Editing a miniprotein binder against a tail tube protein

The target was a tail tube protein from Pseudomonadota.

Target sequence: MTSRTSAGTTLAISAGRPATFDAAGFGALTKTLIGEITNVDGDLGRVYNLVTHNPLATRATVKKKGSYNSGSLNLTLAIDEDDAGQIIAEAALKSDADYTFELTLQDGAKRYFMALVMSFPTTVGTVDDITTGTINLEITANDDGDDFVKVAAP

Starting binder sequence: SNYRAGLSPEEKAEVEAAEQILNKKLQKLEAQIVALLKESKGNPEKQQKLKNLIKELQSVMAMRDKIQKSDSGYEDLKEVFKKVKAMQ

Folding the sequences together gives this model.
Amino acid sequence: MTSRTSAGTTLAISAGRPATFDAAGFGALTKTLIGEITNVDGDLGRVYNLVTHNPLATRATVKKKGSYNSGSLNLTLAIDEDDAGQIIAEAALKSDADYTFELTLQDGAKRYFMALVMSFPTTVGTVDDITTGTINLEITANDDGDDFVKVAAP
Amino acid sequence: SNYRAGLSPEEKAEVEAAEQILNKKLQKLEAQIVALLKESKGNPEKQQKLKNLIKELQSVMAMRDKIQKSDSGYEDLKEVFKKVKAMQ
């Protein structure tokens, strides 16, 4: 039995890529839980940059959407050198490629996405502190602009 | 990467085949690491095997990274393709 957060939220990682960018493609991958997570925080969602232009021929500002960011997550966890998910996340940190993730929420709803593992620092605390780590994920989009697959709770 | 848009059908097939082989190998290595972790506590021989598997995972990931992010183009990937074929 794999340990879970007190909120029931879990996150799994895979180096594999989904054959299709949908629930079936992501679901078919073998994924490894990242253990000992105590907190998952961040934003899952697309945010566009506003691009503005003020033509000399008009009074109105022209507004357009520019590039976008698909969000980020921060995972706080107790370091466990024997946890397979943490081992794979550390390997992903050393890679320039994004990895596949399955976020399972407390109600069983799932979010599938690809993300870069941007950091995995260890926090060394006082003599009484548990050694913790923080993983930062930056969510990516594929060449077609897909960034998330949402699966409703059963 | 931009280089893939200009490839011949033959060259596209070679890149796609290499990606498929690397992705399958990565999934296999992940499964092996997970399985061995459960059995490795207190066993120095299995702990060494685990260390070797993690190094191999990192090496295979580096090859996939080169295919996916090579700005130098298709010709610079031919050594990767040779290594991938040897993995089969």
């Amino acid at each position: 039995m794999t340990s879970r957060t007190s909120a029931g939220t879990t996150l799994a990682i895979s180096a594999g890529r989904p054959a299709t960018f949908d629930a079936a493609g992501f679901g078919a991958l073998t994924k490894t839980l990242i253990g000992e997570i105590t907190n998952v925080d961040g934003d899952l969602g697309r945010v566009y940059n506003l691009v503005t232009h003020n033509p000399l021929a008009t009074r109105a500002t022209v507004k357009k959407k520019g590039s976008y960011n698909s969000g980020s997550l921060n995972l706080t966890l107790a370091i466990d050198e024997d946890d397979a998910g943490q081992i794979i996340a550390e390997a992903a940190l050393k890679s320039d490629a994004d990895y596949t993730f399955e976020l399972t929420l407390q109600d069983g709803a799932k979010r599938y996405f690809m993300a870069l593992v941007m950091s995995f620092p260890t926090t060394v605390g006082t003599v009484d502190d548990i050694t913790t780590g923080t993983i930062n994920l930056e969510i990516t989009a594929n060449d077609d602009g897909d960034d998330f697959v949402k699966v409703a709770a059963p | 990467s931009n280089y893939r848009a200009g490839l011949s059908p033959e060259e596209k097939a070679e890149v796609e085949a290499a990606e498929q082989i690397l992705n399958k190998k990565l999934q296999k290595l992940e499964a092996q690491i997970v399985a061995l972790l459960k059995e490795s506590k207190g066993n120095p021989e299995k702990q060494q095997k685990l260390k070797n598997l993690i190094k191999e995972l990192q090496s295979v990931m580096a090859m996939r990274d080169k295919i996916q992010k090579s700005d130098s183009g298709y010709e610079d990937l031919k050594e990767v393709f040779k290594k991938v074929k040897a993995m089969q």

All structures and changes in binding were predicted by computer, not measured in the lab.

The first variant carried M61F, in the binder's second helix, and its predicted affinity was compromised. Met61 had packed against the target's Tyr99, whereas the phenylalanine variant could not be placed on the target with confidence. A rigid ring may have fitted poorly where a flexible methionine could adapt. The starting design remained the parent sequence.

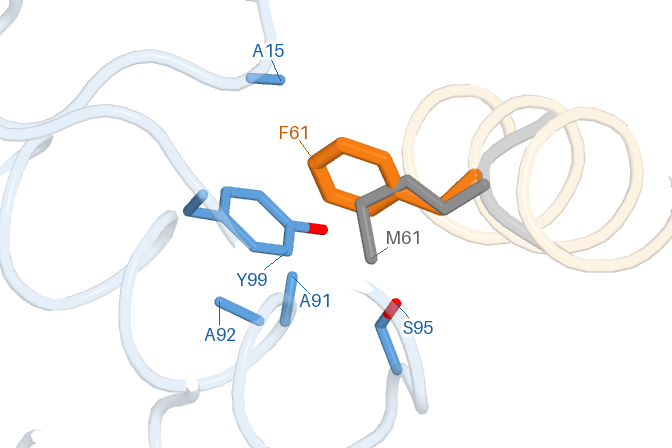
M61F beside target Ala15, Ala91, Ser95 and Tyr99, with the old side chain gray, the new one orange and target residues blue. Throughout, dashed lines are the polar contacts of just the one model drawn; a bond that most other predictions lack is treated as absent in the text.

With N2D/R64F/G73T, the binder was predicted to bind the target more readily. Binder Arg64, in the second helix, had hydrogen bonded to the backbone of target Ala15 but sat near the like-charged Arg17. Phe64 packed against that arginine instead, while loop positions 2 and 73 made no lasting contact before or after. Elsewhere, binder Gln27 lost its hydrogen bond to the backbone of target Thr30, and binder Asp65 came near target Asp96. Relief of repulsion at position 64 may have helped, but no edit was tested separately. All three entered the parent sequence.

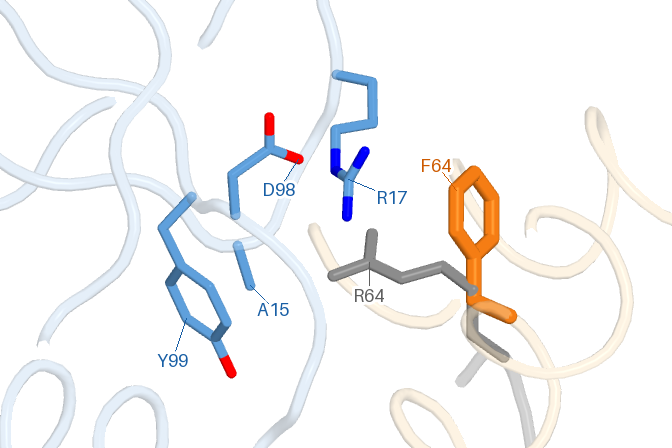
R64F with target Ala15, Arg17, Asp98 and Tyr99.

For N23S/L57V/Q58I, the predicted change in binding was a large decrease. Binder Asn23, in the first helix, had rested on target Gly16 and Arg17 and hydrogen bonded to the latter's backbone. In the second helix, Leu57 had grazed target Ala15 and Ala91, and Gln58 had packed on Ala91. The variant had no reliable bound structure and was dropped. Serine may have been too short for the hydrogen bond, and valine and isoleucine, which branch close to the backbone, tend to suit helices less well.

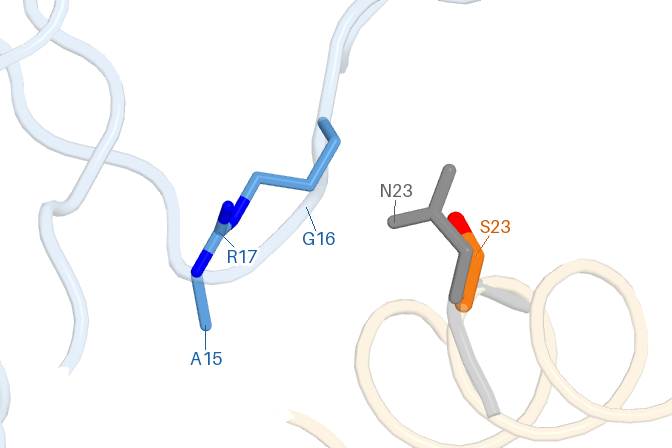
N23S overlaid on the parent's pose, with target Ala15, Gly16 and Arg17.

Q58L came out as a predicted gain for binding. Where the binder's glutamine had packed only on target Ala91, leucine also reached Lys94 and Ser95. A helix-friendly, nonpolar side chain probably made a better partner for the alanine's methyl group and the lysine's hydrocarbon stem. Binder Glu30 also settled against target Ala15 while losing a hydrogen bond to Thr32, and binder Asp65 moved away from target Asp96. Leu58 was carried forward.

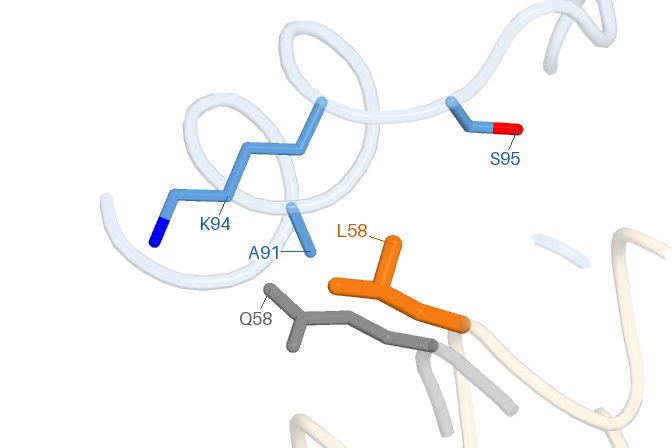
Q58L with target Ala91, Lys94 and Ser95.

Compared with the parent sequence, L37F/I54M was computed to be strongly negative for binding. Binder Leu37, in the first helix, had lain against target Asp82, Ala84 and Ile87, and Ile54, in the second, had also packed on Ile87. No convincing complex emerged after the edits. Reshaping both side chains may have spoiled a close fit around that isoleucine, though either could have been responsible. Neither was kept.

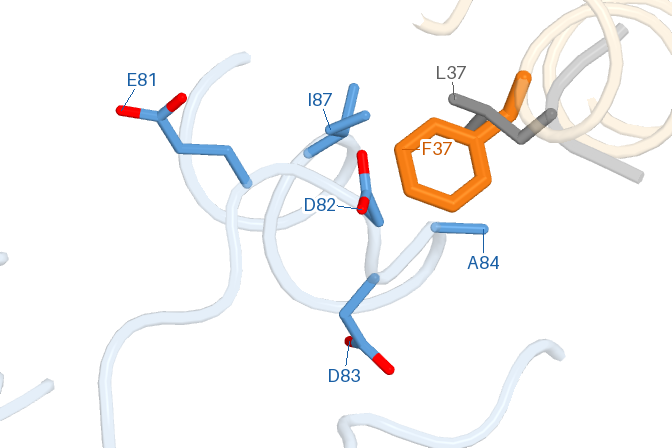
L37F with target Asp82, Ala84 and Ile87.

Predicted affinity improved with L26A, in the binder's first helix. Leu26 had packed on target Ala15, which the alanine only brushed. Meanwhile, binder Val34 gained packing on target Ala84 and binder Leu57 on Ala15, although binder Ile54 left target Ile87 and binder Asp65 again approached target Asp96. Removing bulk may have let the helices settle differently, showing how a smaller side chain can help through its neighbors. Ala26 joined the parent sequence.

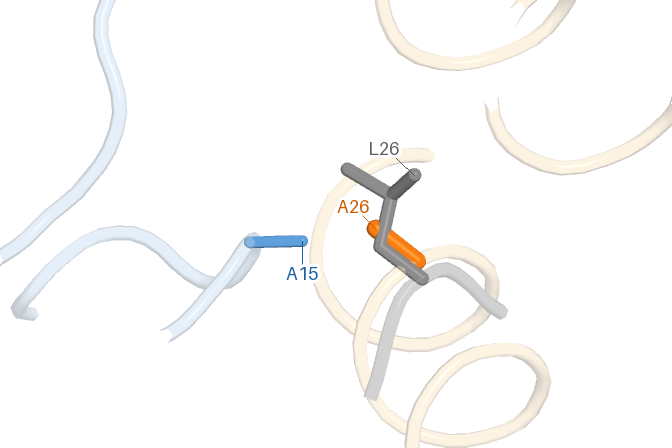
L26A with target Ala15.

Carrying R4K/E30Y/L58V, the binder was expected to bind much less readily. Binder Glu30, in the first helix, had hydrogen bonded to target Ser14 and the backbone of Ala15, packing on both and on Ile88. Leu58 had covered target Ala91 and Lys94, while Arg4, in a loop, had no stable contact. The model could not position this variant confidently, and it was discarded. Tyrosine may have crowded its site, or valine may have fallen short of leucine's reach.

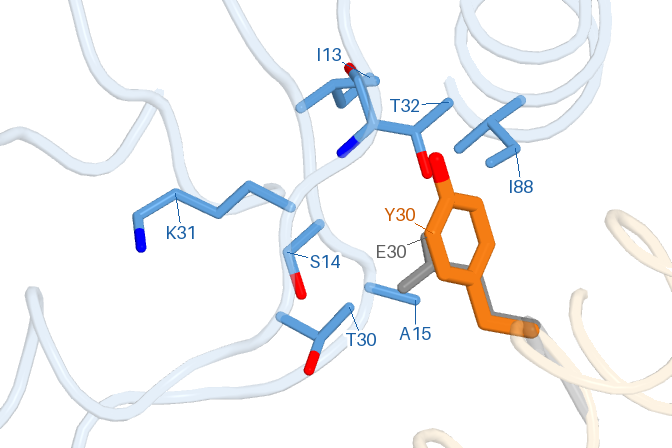
E30Y overlaid on the parent's pose, with target Ser14, Ala15, Thr32 and Ile88.

With E30K alone, predicted binding decreased sharply, and no dependable complex was found. Lysine cannot accept hydrogen bonds as glutamate does, and it would bring a positive charge to the partly nonpolar site formed by target Ser14, Ala15 and Ile88. That mismatch was a plausible cause. The parent sequence kept Glu30.

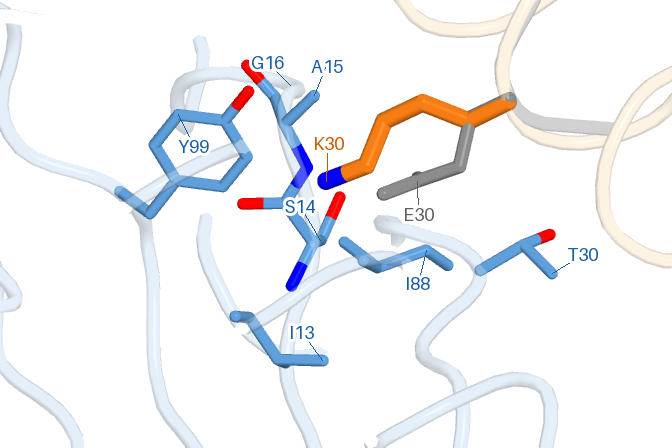
E30K overlaid on the parent's pose, with target Ser14, Ala15 and Ile88.

D2N/E30M/Q68E amounted to a non-event for predicted binding. Binder Met30 gave up glutamate's hydrogen bonds and its contact with target Ile88, but packed on Ser14, Ala15, Lys31 and Thr32. In the second helix, Glu68 turned a hydrogen bond with target Arg17 into a salt bridge, at the cost of lying near Asp98. Asn2 removed a like-charge pairing with target Asp143. Binder Ala26 and Gln27 gained contacts, while Leu57 slipped off target Ala15. Gains and losses may have cancelled, and the edits were not kept, but position 30 evidently did not require a negative charge.

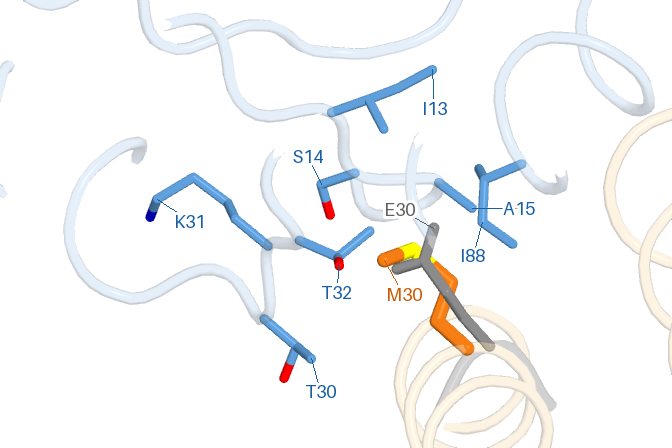
E30M with target Ser14, Ala15, Lys31 and Thr32.

Set against the parent sequence, S72Q was computed to be flat for binding. Neither serine nor glutamine at this binder loop position held a contact with the target, which probably explained the indifference. Binder Gln68 lost its hydrogen bond to target Arg17 with no evident penalty. Ser72 stayed.

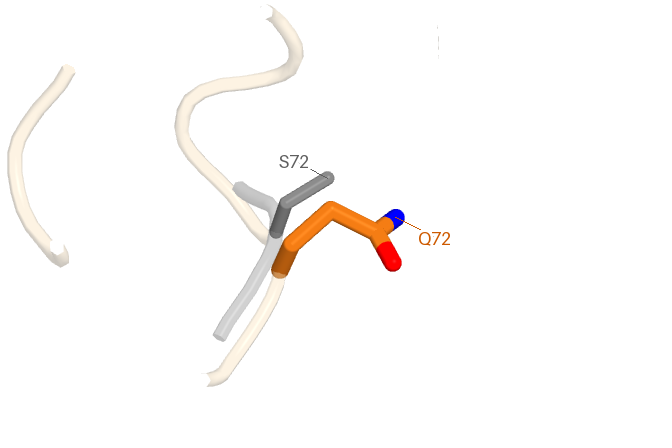
S72Q, with no target residue near enough to be drawn.

Predicted affinity was essentially unaltered by K41R. Lys41, in the loop between the binder's first and second helices, had formed a salt bridge with target Asp82, and arginine did the same. Either positive side chain seemed adequate, and lysine was retained.

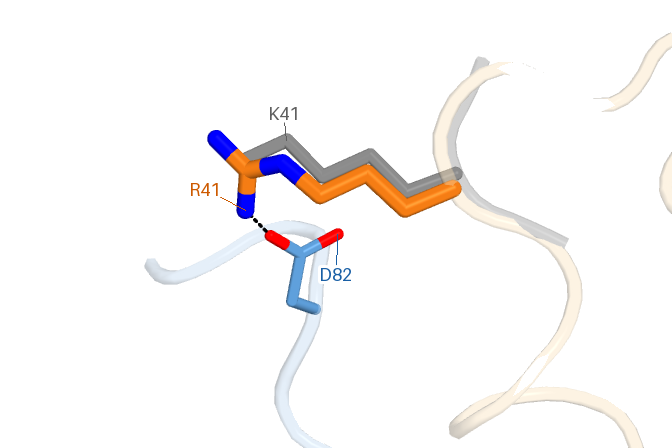
K41R with target Asp82.

After D65N, the binder was predicted to bind about as before. Asp65, in its second helix, had packed on target Asp96 and Ala97 despite sharing a charge with the former. Asparagine preserved the packing without the charge, while binder Gln68 lost its hydrogen bond to target Arg17. The repulsion may have been weak, or its relief offset. The parent sequence was unchanged.

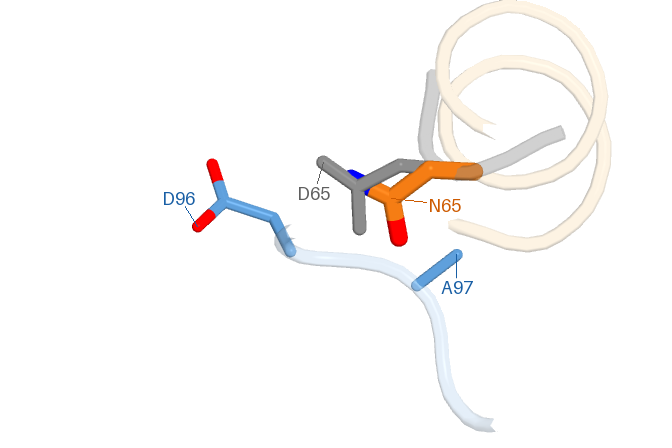
D65N with target Asp96 and Ala97.

For E30Q/F64R, the computed change in binding was an increase. Binder Gln30 lost glutamate's hydrogen bond to target Ser14 but bonded to Thr32 and the backbones of Ile13 and Ala15, still packing on Ser14 and Ile88. An amide can both donate and accept hydrogen bonds, which likely suited these backbone groups. Arg64 packed on target Arg17 as phenylalanine had, and added a salt bridge to Asp98 and hydrogen bonds to the backbones of Ala15 and Asp98. The starting arginine had lacked that salt bridge, which may now have outweighed the repulsion from Arg17.

Binder Arg4 also paired with target Asp143, and binder Asn23 and Ala26 gained packing as Leu57 lost some. The credit could not be divided between the edits, and both entered the parent sequence.

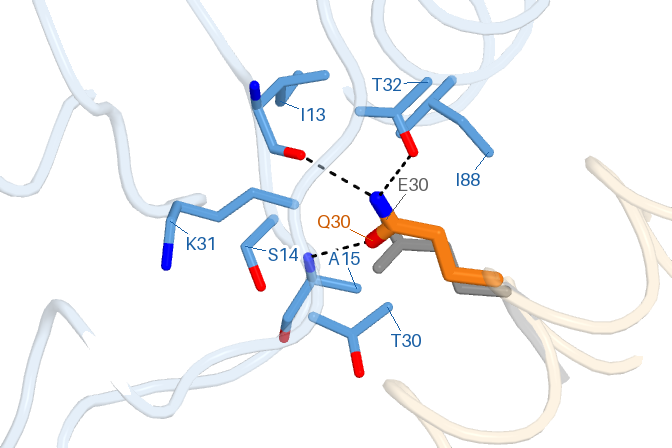
E30Q with target Ile13, Ser14, Ala15, Thr32 and Ile88.

D65S proved neutral for predicted binding. Like asparagine before it, the binder's serine kept the packing on target Asp96 and Ala97 while removing the negative charge. This strengthened the impression that the charge there mattered little, and Asp65 remained.

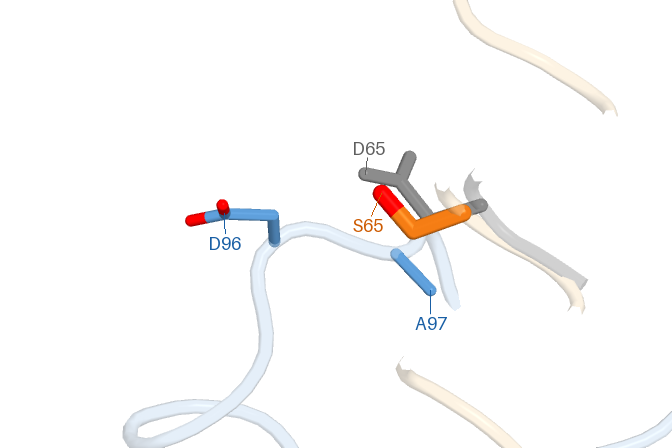
D65S with target Asp96 and Ala97.

Relative to the parent sequence, E19R left computed binding about level. Glu19, in the binder's first helix, had only skimmed target Arg17, and arginine made no persistent contact. The position was probably too peripheral for even a charge reversal to register. The edit was set aside.

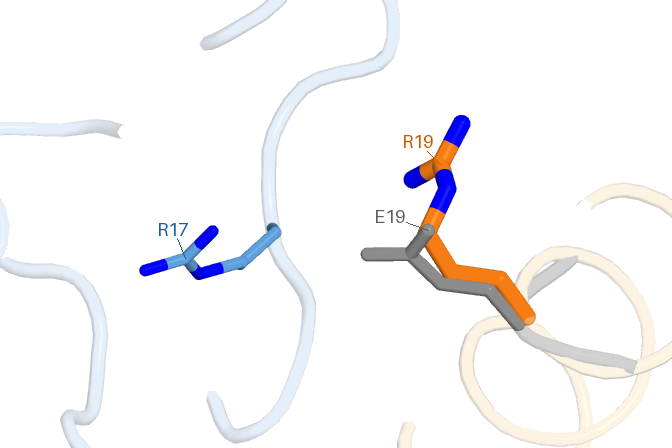
E19R with target Arg17.

With L37Y/L57Y/Q68W, predicted affinity was severely compromised. Binder Leu37 had packed on target Asp82, Ala84 and Ile87, Leu57 had lightly touched Ala15, Ile88, Ala91 and Tyr99, and Gln68 had rested on Arg17. With large aromatic side chains at all three positions, no trustworthy arrangement on the target was found. Crowding was a reasonable guess, consistent with the earlier variant containing Phe37, though no single edit could be blamed. None was adopted.

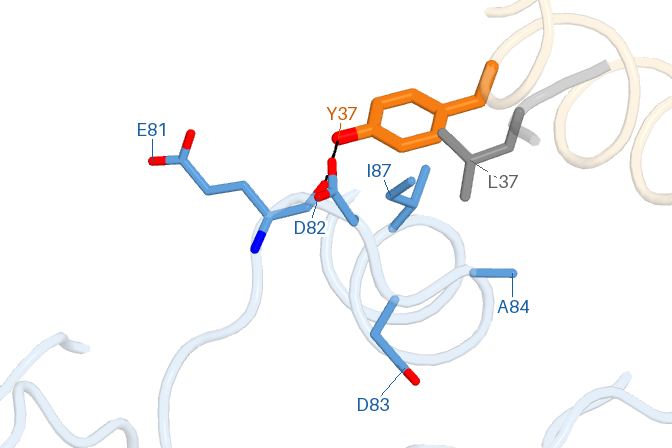
L37Y with target Asp82, Ala84 and Ile87.

The binder carrying R4K/Q30K/R64L was predicted to bind far less readily. The edits replaced binder Arg4, which had paired with target Asp143, Gln30, with its backbone hydrogen bonds, and Arg64, whose bridge to target Asp98 leucine could not reproduce. The variant's placement was unreliable, and it was dropped. Lys30 was a natural suspect, having caused a large predicted loss on its own, but the other edits may have contributed.

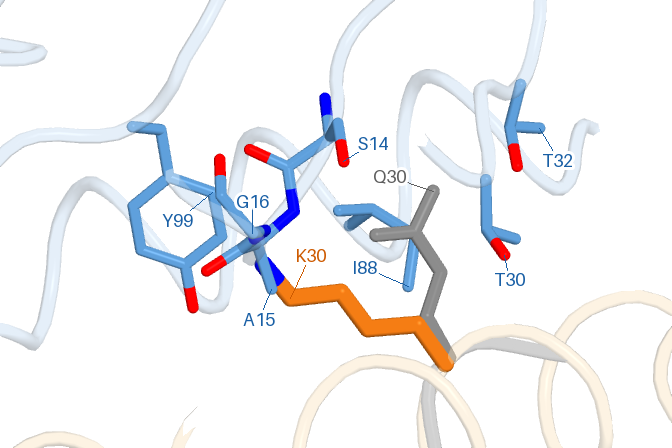
Q30K overlaid on the parent's pose, with target Ser14, Ala15, Thr32 and Ile88.

Under Q30E/R64K/D65N, predicted binding decreased. Binder Glu30 kept the hydrogen bond to the backbone of target Ala15 but lost those to Ile13 and Thr32. Lys64 also bonded to Ala15, yet lacked arginine's contacts with Asp98 and Arg17. Asn65 packed only on target Ala97, and binder Ala26 and Gln27 lost contacts as well. Since D65N had been neutral in an earlier parent, the weakened network at positions 30 and 64 was the likelier cause. The parent sequence stood.

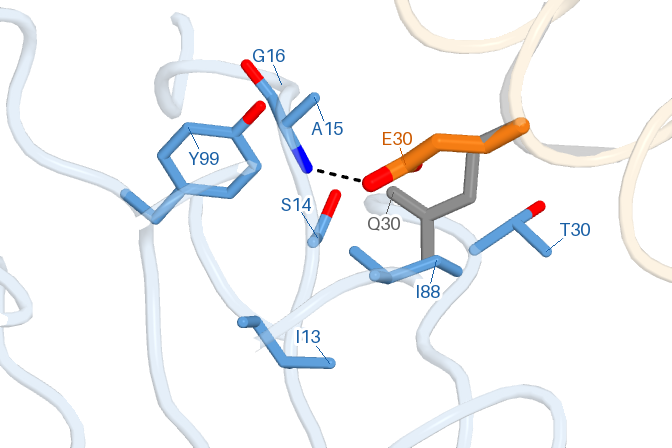
Q30E with target Ile13, Ser14, Ala15 and Ile88.

The best design overall was therefore the one produced by E30Q/F64R. It differed from the start by N2D/L26A/E30Q/Q58L/G73T, with position 64 back at arginine. Its interface was modelled with confidence, and it was predicted to bind far better than the starting design.

Final binder sequence: SDYRAGLSPEEKAEVEAAEQILNKKAQKLQAQIVALLKESKGNPEKQQKLKNLIKELLSVMAMRDKIQKSDSTYEDLKEVFKKVKAMQ

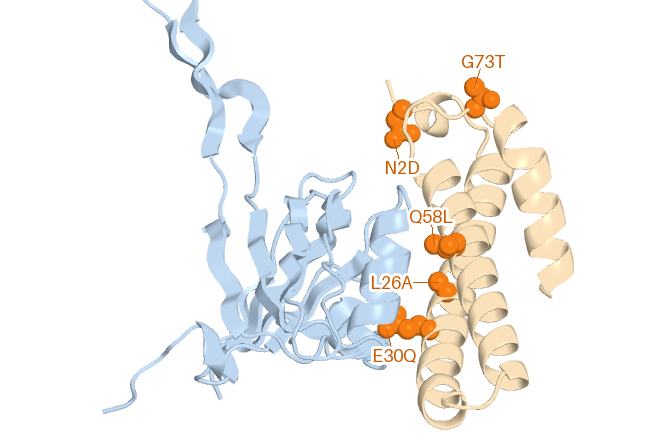
The whole final complex, with the target pale blue, the binder pale orange and side chains that differ from the start as orange spheres.

For this target, the predictions favored two helices that combined hydrogen bonds to its backbone with aliphatic packing. The preferred pairing was glutamine at binder position 30, reaching target Ile13, Ala15 and Thr32, and arginine at 64, reaching Ala15 and Asp98. Binder Asn23 and Gln27 added backbone hydrogen bonds at target Arg17 and Thr30. For packing, the predictions favored a small alanine at 26 beside target Ala15, leucine at 58 against Ala91 and Lys94, and flexible methionine at 61 against Tyr99. Binder Ile33, Val34 and Leu37 covered the target helix bearing Ala84, Ile87 and Ile88. At the edges, lysine or arginine at 41 served target Asp82, and Arg4 met Asp143.

The predictions argued most directly against lysine at binder position 30 and phenylalanine at 61. Aromatic side chains at 37 and valine or isoleucine at 58 also looked unfavorable, although they appeared only alongside other edits. The edits tried at 19, 65 and 72 made little predicted difference, so the better prospects lay in matching side-chain size and hydrogen bonding at the center of the interface.